# Fitting an antibody to an acidic face of a lipoyl-binding domain

A surface that mixes carboxylates with small hydrophobic patches poses an awkward problem: a binder must cover the greasy parts without stranding charges away from water. Here the surface belongs to a bacterial lipoyl-binding domain-containing protein, and the binder is an antibody Fv. All structures and binding effects come from computer modelling, with none measured.

Target: MRVEVKLPDLGEDAPNEATVSFFYVEKGSKIKEGDDLVEMVTDKASFNVPAPATGTISEILAKEEDIIAVGETLAIIETEG

Starting Fv: VH: DVQLQESGPGLVKPSQSLSLTCTVTGYSIADGGLWNWIRQFPGNKLEWMGYITFNGKTTYNPSLKSRISITRDTSKNQFFLQLNSVTTEDTATYYCAISKQNKGYWGQGTLVTVSA VL: DIVLTQSPTIMSVSPGEKVTLTCSASSSVRRATMYWYQQKPGSSPKVWIYSTSNLMSGVPARFSGSGSGTSYSLTISSMEAEDAASYFCLQRGGFSWTFGGGTKLELK

Backbone model:
Amino acid sequence: MRVEVKLPDLGEDAPNEATVSFFYVEKGSKIKEGDDLVEMVTDKASFNVPAPATGTISEILAKEEDIIAVGETLAIIETEG
Amino acid sequence: DVQLQESGPGLVKPSQSLSLTCTVTGYSIADGGLWNWIRQFPGNKLEWMGYITFNGKTTYNPSLKSRISITRDTSKNQFFLQLNSVTTEDTATYYCAISKQNKGYWGQGTLVTVSA
Amino acid sequence: DIVLTQSPTIMSVSPGEKVTLTCSASSSVRRATMYWYQQKPGSSPKVWIYSTSNLMSGVPARFSGSGSGTSYSLTISSMEAEDAASYFCLQRGGFSWTFGGGTKLELK
């Protein structure tokens, strides 16, 4: 099953886009739900985006220094489906 | 790829409201991203006016905050600009645009002239 | 809000000369959020350089970008006729986007 890792809403009074700092994972990485996948940076803070599911990273769709808007997809996880 | 097309009246009288539609194809405005209005004045100066997010949250240029409204209709895959109380200083080419993975996808622009 | 200042408004450059376009910010801007747009007459602006120094696909290698803090630049190592255009800096930090006033680059 294909699961998209999206930049989540960053909260009230937070910016609506963030910059990719780096990925902790690459294509083919095995991960568990809750694992940190990518560090993101805004003018206010840095934070990690966690894996929404357990599986294997099938695609990385962004790279270091990319600006990603909330709701845009950062990676794809293939789960047992 | 994503295509954006502006539409609306090219002439608006002072003190009235400017209303424009951006029709989007190739990507759903409800699926992600920031959906922008940007204008370019005579003399080439660019001004970001604001955006609406994929989940309906708006952010506006503070200089326009009292007069601007950006809305959307996800069933038609469109988003809209309303600028109230216009003056001749609002004469510009209006663009709708999205930034996606650092690429800028812009409409062709539509000239709106504010004149009595 | 951050103000981006580009000077001069018009710059005339001979073929083959080095061009440096500057963008000054009223307060510090993160390198990742600083962009350059190119616009030719009759066309909408398009991203030319993103995140200070990364060339968009199709941008000639003679272009480069640099800077940090409040001072940023776009450089063309050797001016070509096709480089004549208007260039705008943009910052995308925080809650809003801010464009510089632009520099029109002309071939002398």

Numbering runs sequentially along each chain. Antibody residues are marked VH or VL, and unmarked residues belong to the target.

The site includes acidic E17, D43, E65, D66 and E72, and a hydrophobic stretch from I67 to V70. Each mutant is made from, and compared with, the running best, initially the starting Fv.

## VH N55H/K57Y and VL Y35M

Predicted binding is essentially unchanged. In CDR-H2, hydrogen bonds to D9, G11 and N16 give way to packing against G71 and V70, while VL M35 lacks the tyrosine's contact with I67. Gains may offset losses, and the starting Fv stays.

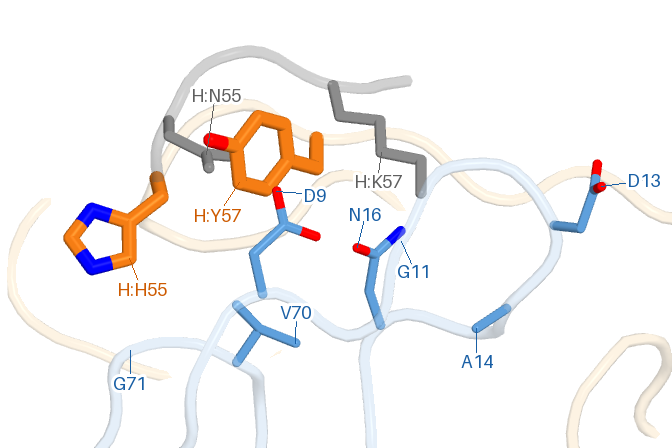
VH K57Y/N55H near D9, N16, V70 and G71, with old side chains gray, new ones orange and target residues blue. Here and below, any dashes link polar atoms that lie close in one sampled model; the text goes by what most predictions agree on, which may be fewer bonds.

## VH N102S and VL G93N/W97Y

This mutant also leaves predicted binding about level, and is not kept. The shorter VH S102 in CDR-H3 still hydrogen-bonds to D66 but loses the I67 backbone. VL Y97 preserves the tryptophan's bond to E17, and VL 93 only grazes D43 either way.

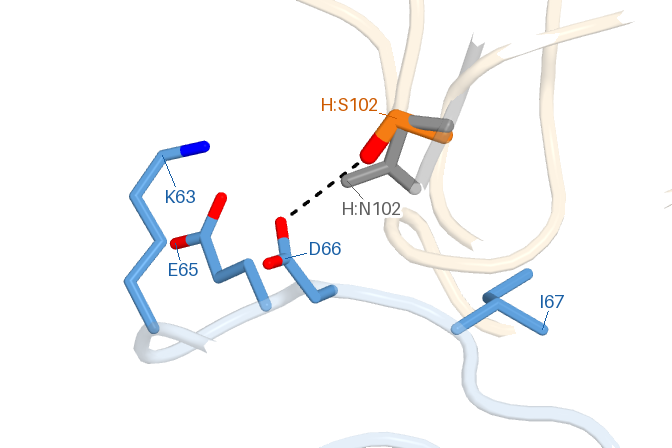
VH N102S beside D66 and I67.

## VH N55D and VL R92G/G94Y

Predicted binding is sharply reduced, and no reliable pose emerges. VL R92 in CDR-L3 had paired with E17 and lain against I67, which glycine cannot do. That loss is a plausible cause, though a bulky VL Y94 near D43 or an acid replacing D9's partner could contribute.

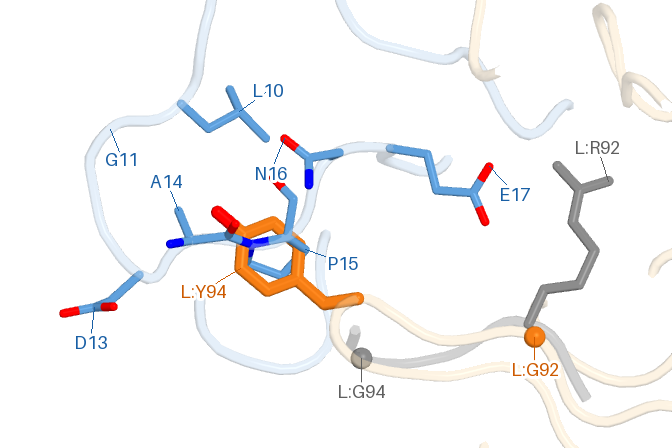
VL G94Y/R92G overlaid on the earlier pose, near P15, N16 and E17.

## VH L34M and VL R30D

The pair reduces predicted binding and leaves the pose uncertain. VL R30 in CDR-L1 had bonded to T19 and formed a salt bridge with D43, which aspartate would probably repel. Methionine also alters the CDR-H1 side chain resting on N16, E17 and A69.

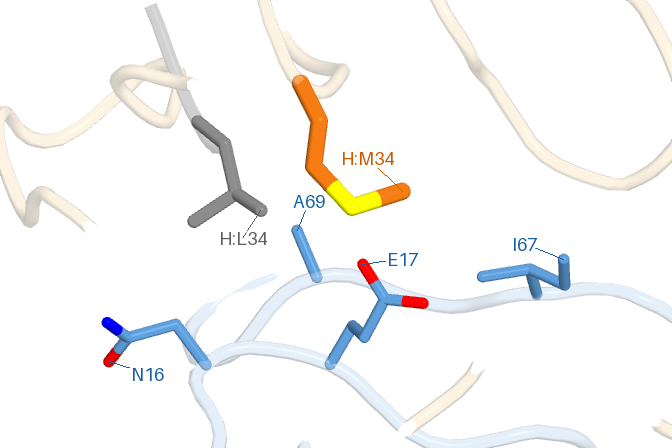
VH L34M near N16, E17, I67 and A69.

## VH F54L/N55D

Predicted binding is improved, making this the running best. Local contacts do not explain why: VH L54 loses the ring's packing on V70 and G71, and VH D55 loses the bond to D9. The gain may lie elsewhere, since E72 acquires a salt bridge with VH K100 and a hydrogen bond from the VH G33 backbone.

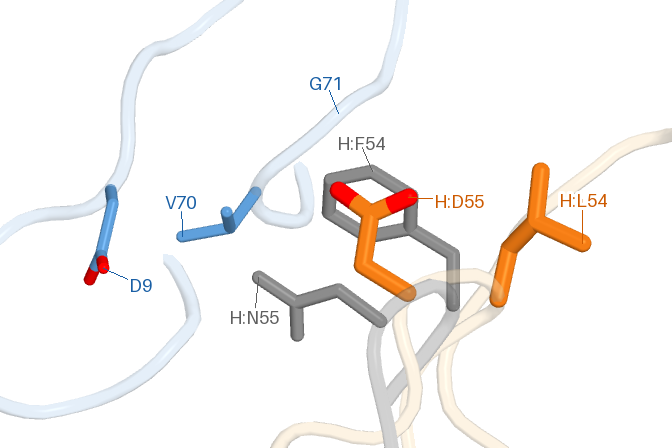
VH F54L/N55D near D9, V70 and G71.

## VH L34V and VL S51W/F95Y

Here predicted binding is reduced. The smaller VH V34 keeps E17 but loses A69, and VL Y95 trades packing on D13 for a backbone bond to D43. VL W51 in CDR-L2 adds packing on T19 and E65, but VL R30 loses its T19 bond, perhaps through crowding.

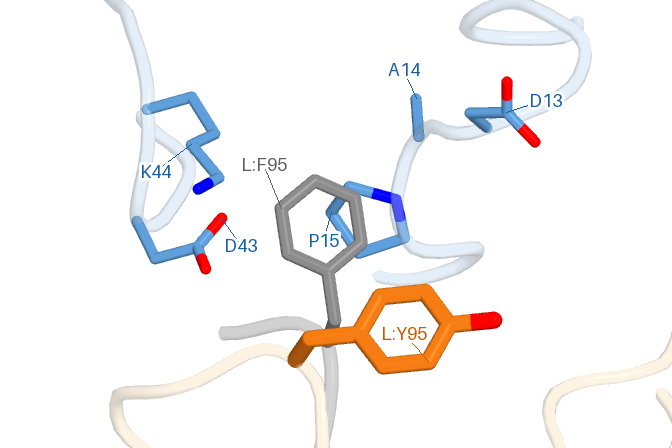
VL F95Y near D13, A14, P15 and D43.

## VH L54V and VL F95Y

Reduced predicted binding follows again. VL Y95 hydrogen-bonds to the D13 and A14 backbone, while VH V54 merely brushes V70 and G71. Both recently gained E72 contacts disappear, so new hydrogen bonds need not mean a net gain.

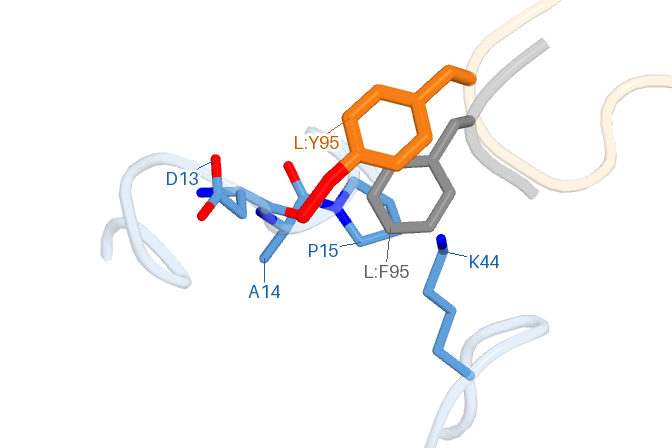
VL F95Y against D13, A14, P15 and K44.

## VH T53S and VL R30P

Predicted binding is greatly reduced, with no dependable pose. Serine trims a methyl from the residue touching N16. Proline cannot reproduce the arginine's contacts with T19, V41 and D43, and it constrains the loop, making it the likelier cause.

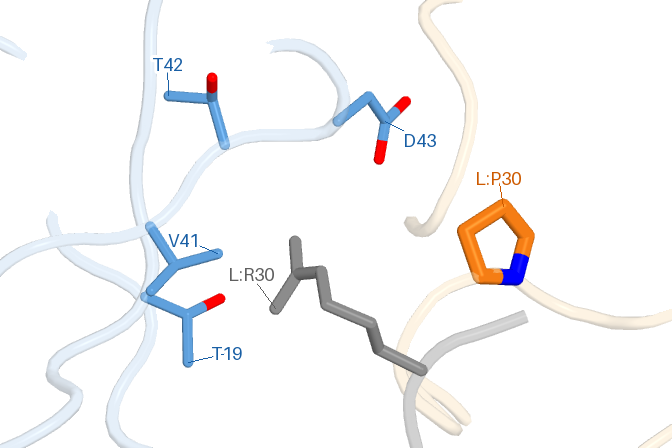
VL R30P near T19, V41 and D43.

## VH G32N/K57N and VL R30K

These swaps reduce predicted binding. VH N32 gains contact with E72, but VH N57 gives up the lysine's salt bridge to D9. VL K30 packs along V41 and D43 without the arginine's salt bridge or T19 bond, suggesting that positive charge alone cannot replace a guanidinium group.

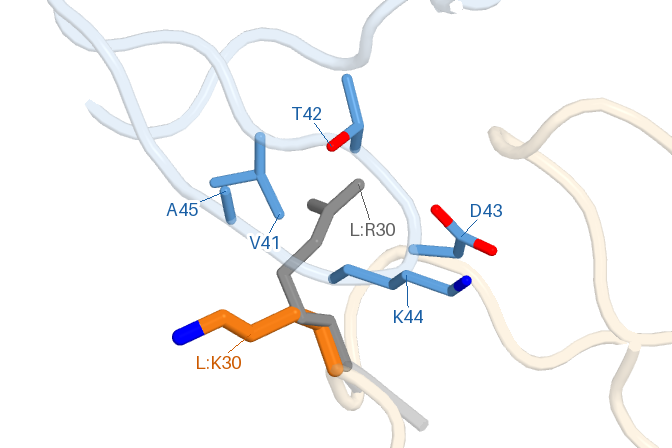
VL R30K near V41, D43 and K44, with the earlier binder overlaid on the new pose.

## VH L34P and VL R92Y

A large reduction in predicted binding results, and the model cannot place the Fv reliably. Both original side chains met E17, with leucine also covering A69 and arginine I67. Proline may distort CDR-H1, and tyrosine supplies no countercharge.

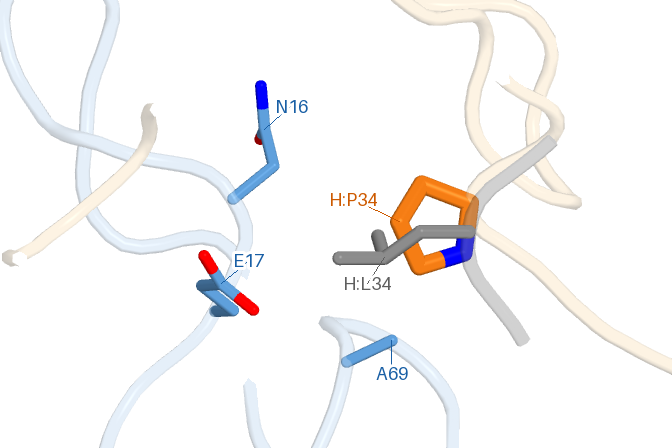
VH L34P overlaid on the earlier pose, near N16, E17 and A69.

## VH L34H and VL R92I

Predicted binding is again much reduced, without a trustworthy pose. Isoleucine could cover I67 but cannot pair with E17, and histidine brings polarity toward A69. Their separate effects cannot be resolved.

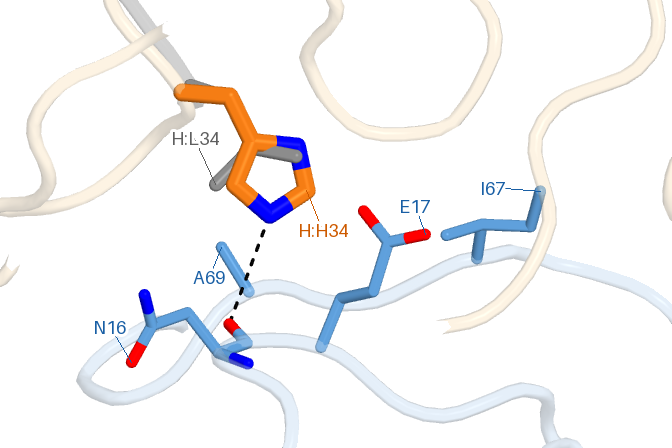
VH L34H near E17, I67 and A69.

## VH D55E and VL A32G

For this mutant, predicted binding is reduced. The longer VH E55 still only skims V70, while VL G32 loses the methyl that rested on E65. The E72 contacts of VH G33 and VH K100 also vanish, which may add to the cost.

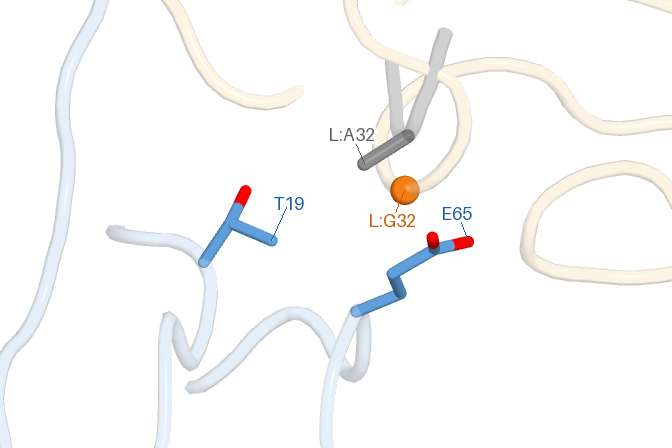
VL A32G near T19 and E65.

## VH L34F and VL G94Q

The two swaps improve predicted binding and enter the running best. VH F34 retains E17 and A69 and extends over I67 and I68, a good match of flat ring to hydrophobic strand. VL Q94, previously just a backbone partner for D43, now packs against P15, E17, T42 and D43 and bonds to the D43 backbone. Both plausibly help by filling space.

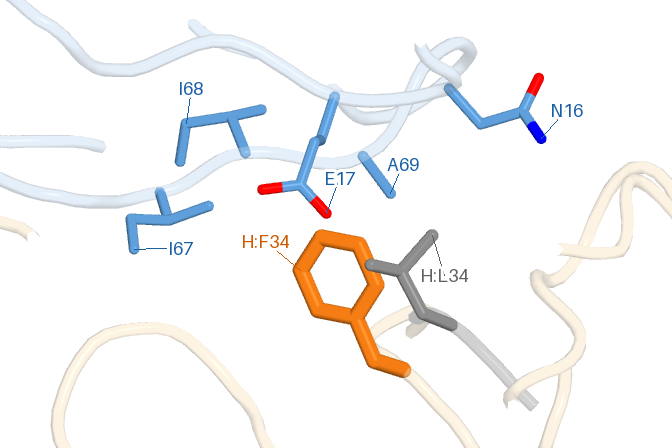
VH L34F against E17, I67, I68 and A69.

## VH D55N and VL N54H

Predicted binding is strongly reduced, and the pose becomes unreliable. The old contacts offer little explanation, since VH D55 hardly reached V70 and G71, and VL N54 hardly reached E65.

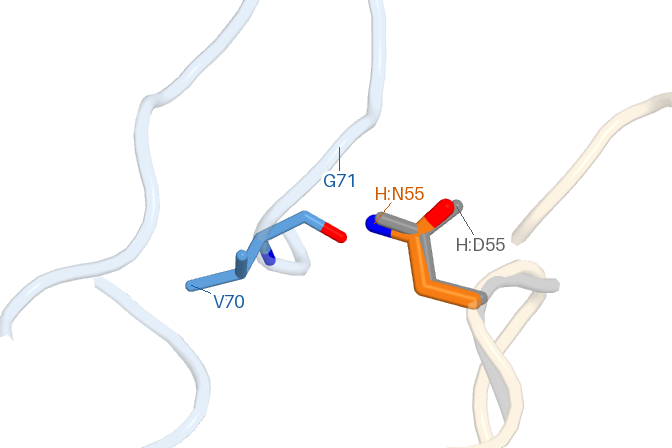
VH D55N overlaid on the earlier pose, near V70 and G71.

## VH L54F/Q101R and VL Y35A

Predicted binding is greatly improved, and all three swaps are carried forward. VH R101 keeps the glutamine's bond to the L61 backbone, packs on I68 and forms salt bridges with both D66 and E72. A long cation suits this gap between acids.

The restored VH F54 covers A69 and G71 as well as E72. VL A35 gives up only a faint I67 contact, and VH N102 gains bonds to the E65 and I67 backbone. The arginine looks important, but no mutant isolates it.

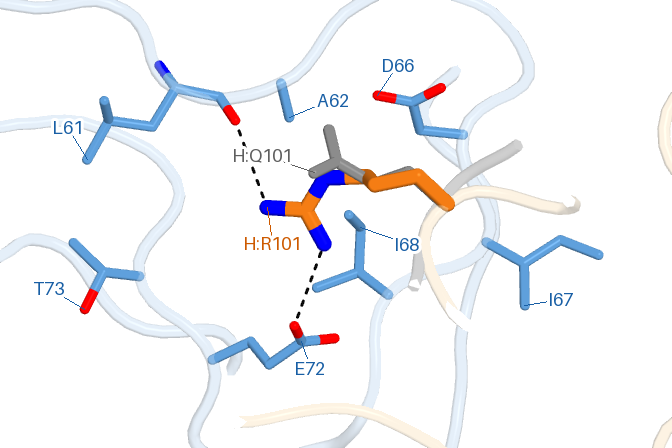
VH Q101R among L61, D66, I68 and E72.

## VH F54V and VL R92A

This pair greatly reduces predicted binding. VH V54 keeps only G71 of the ring's three partners. VL A92 loses the E17 salt bridge and scarcely reaches I67. Both side chains seem too short for the job.

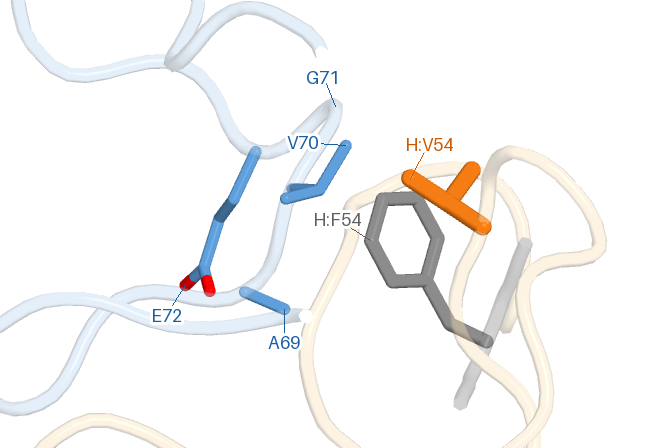
VH F54V near A69, G71 and E72.

## VH F34I and VL G93K

Predicted binding is heavily reduced, and no convincing pose remains. Branched isoleucine probably cannot match the ring's spread across E17 and I67 to A69. Lysine might seem suited to nearby D43, but it may crowd a loop that held only glycine there.

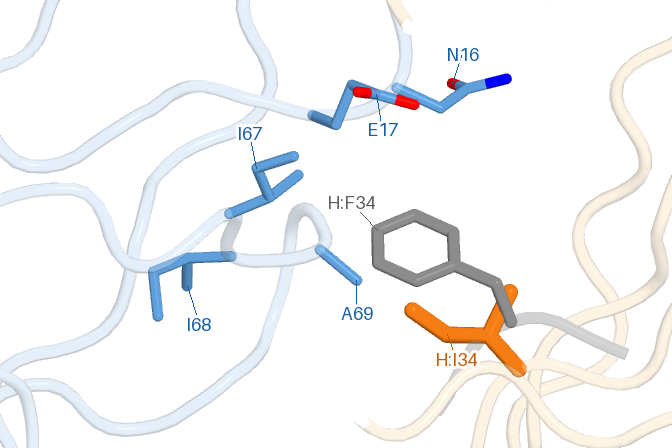
VH F34I overlaid on the earlier pose, near E17, I67, I68 and A69.

## VH D55E/N102D

The outcome is reduced predicted binding. VH E55 picks up G71, but VH D102 loses the asparagine's backbone bonds to E65 and I67 and its packing on D66 and I67. Aspartate lacks the amide's hydrogen-bond donor and is probably repelled by these acids.

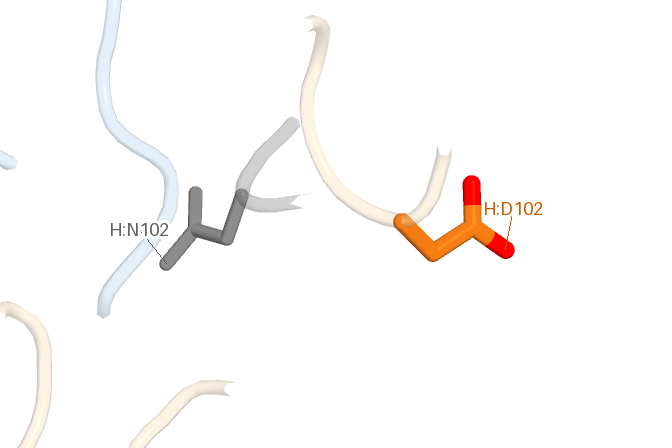
VH N102D, with the earlier binder overlaid on the new pose.

## What this target asks of a binder

The best design overall carries VH L34F/N55D/Q101R and VL Y35A/G94Q. Its pose is modelled with confidence, and its predicted binding is greatly improved over the start.

Final Fv: VH: DVQLQESGPGLVKPSQSLSLTCTVTGYSIADGGFWNWIRQFPGNKLEWMGYITFDGKTTYNPSLKSRISITRDTSKNQFFLQLNSVTTEDTATYYCAISKRNKGYWGQGTLVTVSA VL: DIVLTQSPTIMSVSPGEKVTLTCSASSSVRRATMAWYQQKPGSSPKVWIYSTSNLMSGVPARFSGSGSGTSYSLTISSMEAEDAASYFCLQRGQFSWTFGGGTKLELK

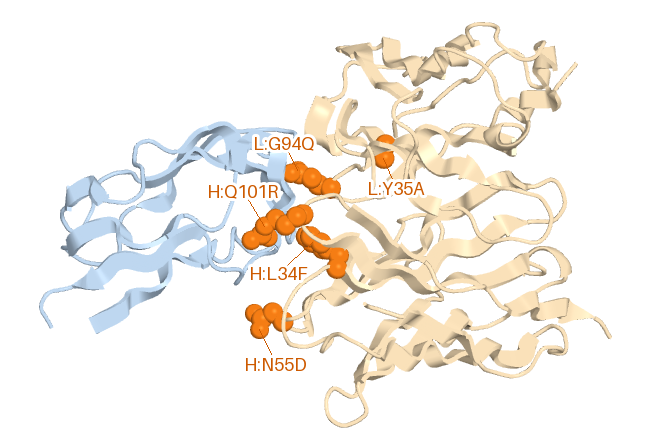
The final complex, with target pale blue, binder pale orange and changed side chains as orange spheres.

Because swaps came in groups, preferences at single positions remain inferences. The predictions favor three arginines, each pairing with acid while packing on a hydrophobic neighbor: VL R30 at D43 and V41, VL R92 at E17 and I67, and VH R101 at D66, E72 and I68.

Between these, they favor phenylalanine at VH 34 over I67 to A69, and at VH 54 over A69 and G71, although leucine served there in one improved mutant. VL F95 covers A14 and P15. Neutral amides suit VL 94 beside D43 and VH 102 along the E65 and I67 backbone. Aspartate is retained at VH 55, for reasons its contacts leave unclear.

The modelling argues against replacing VL R30 or VL R92, putting acids at VL 30 or VH 102, and using proline or small branched side chains where the arginines and rings make their contacts.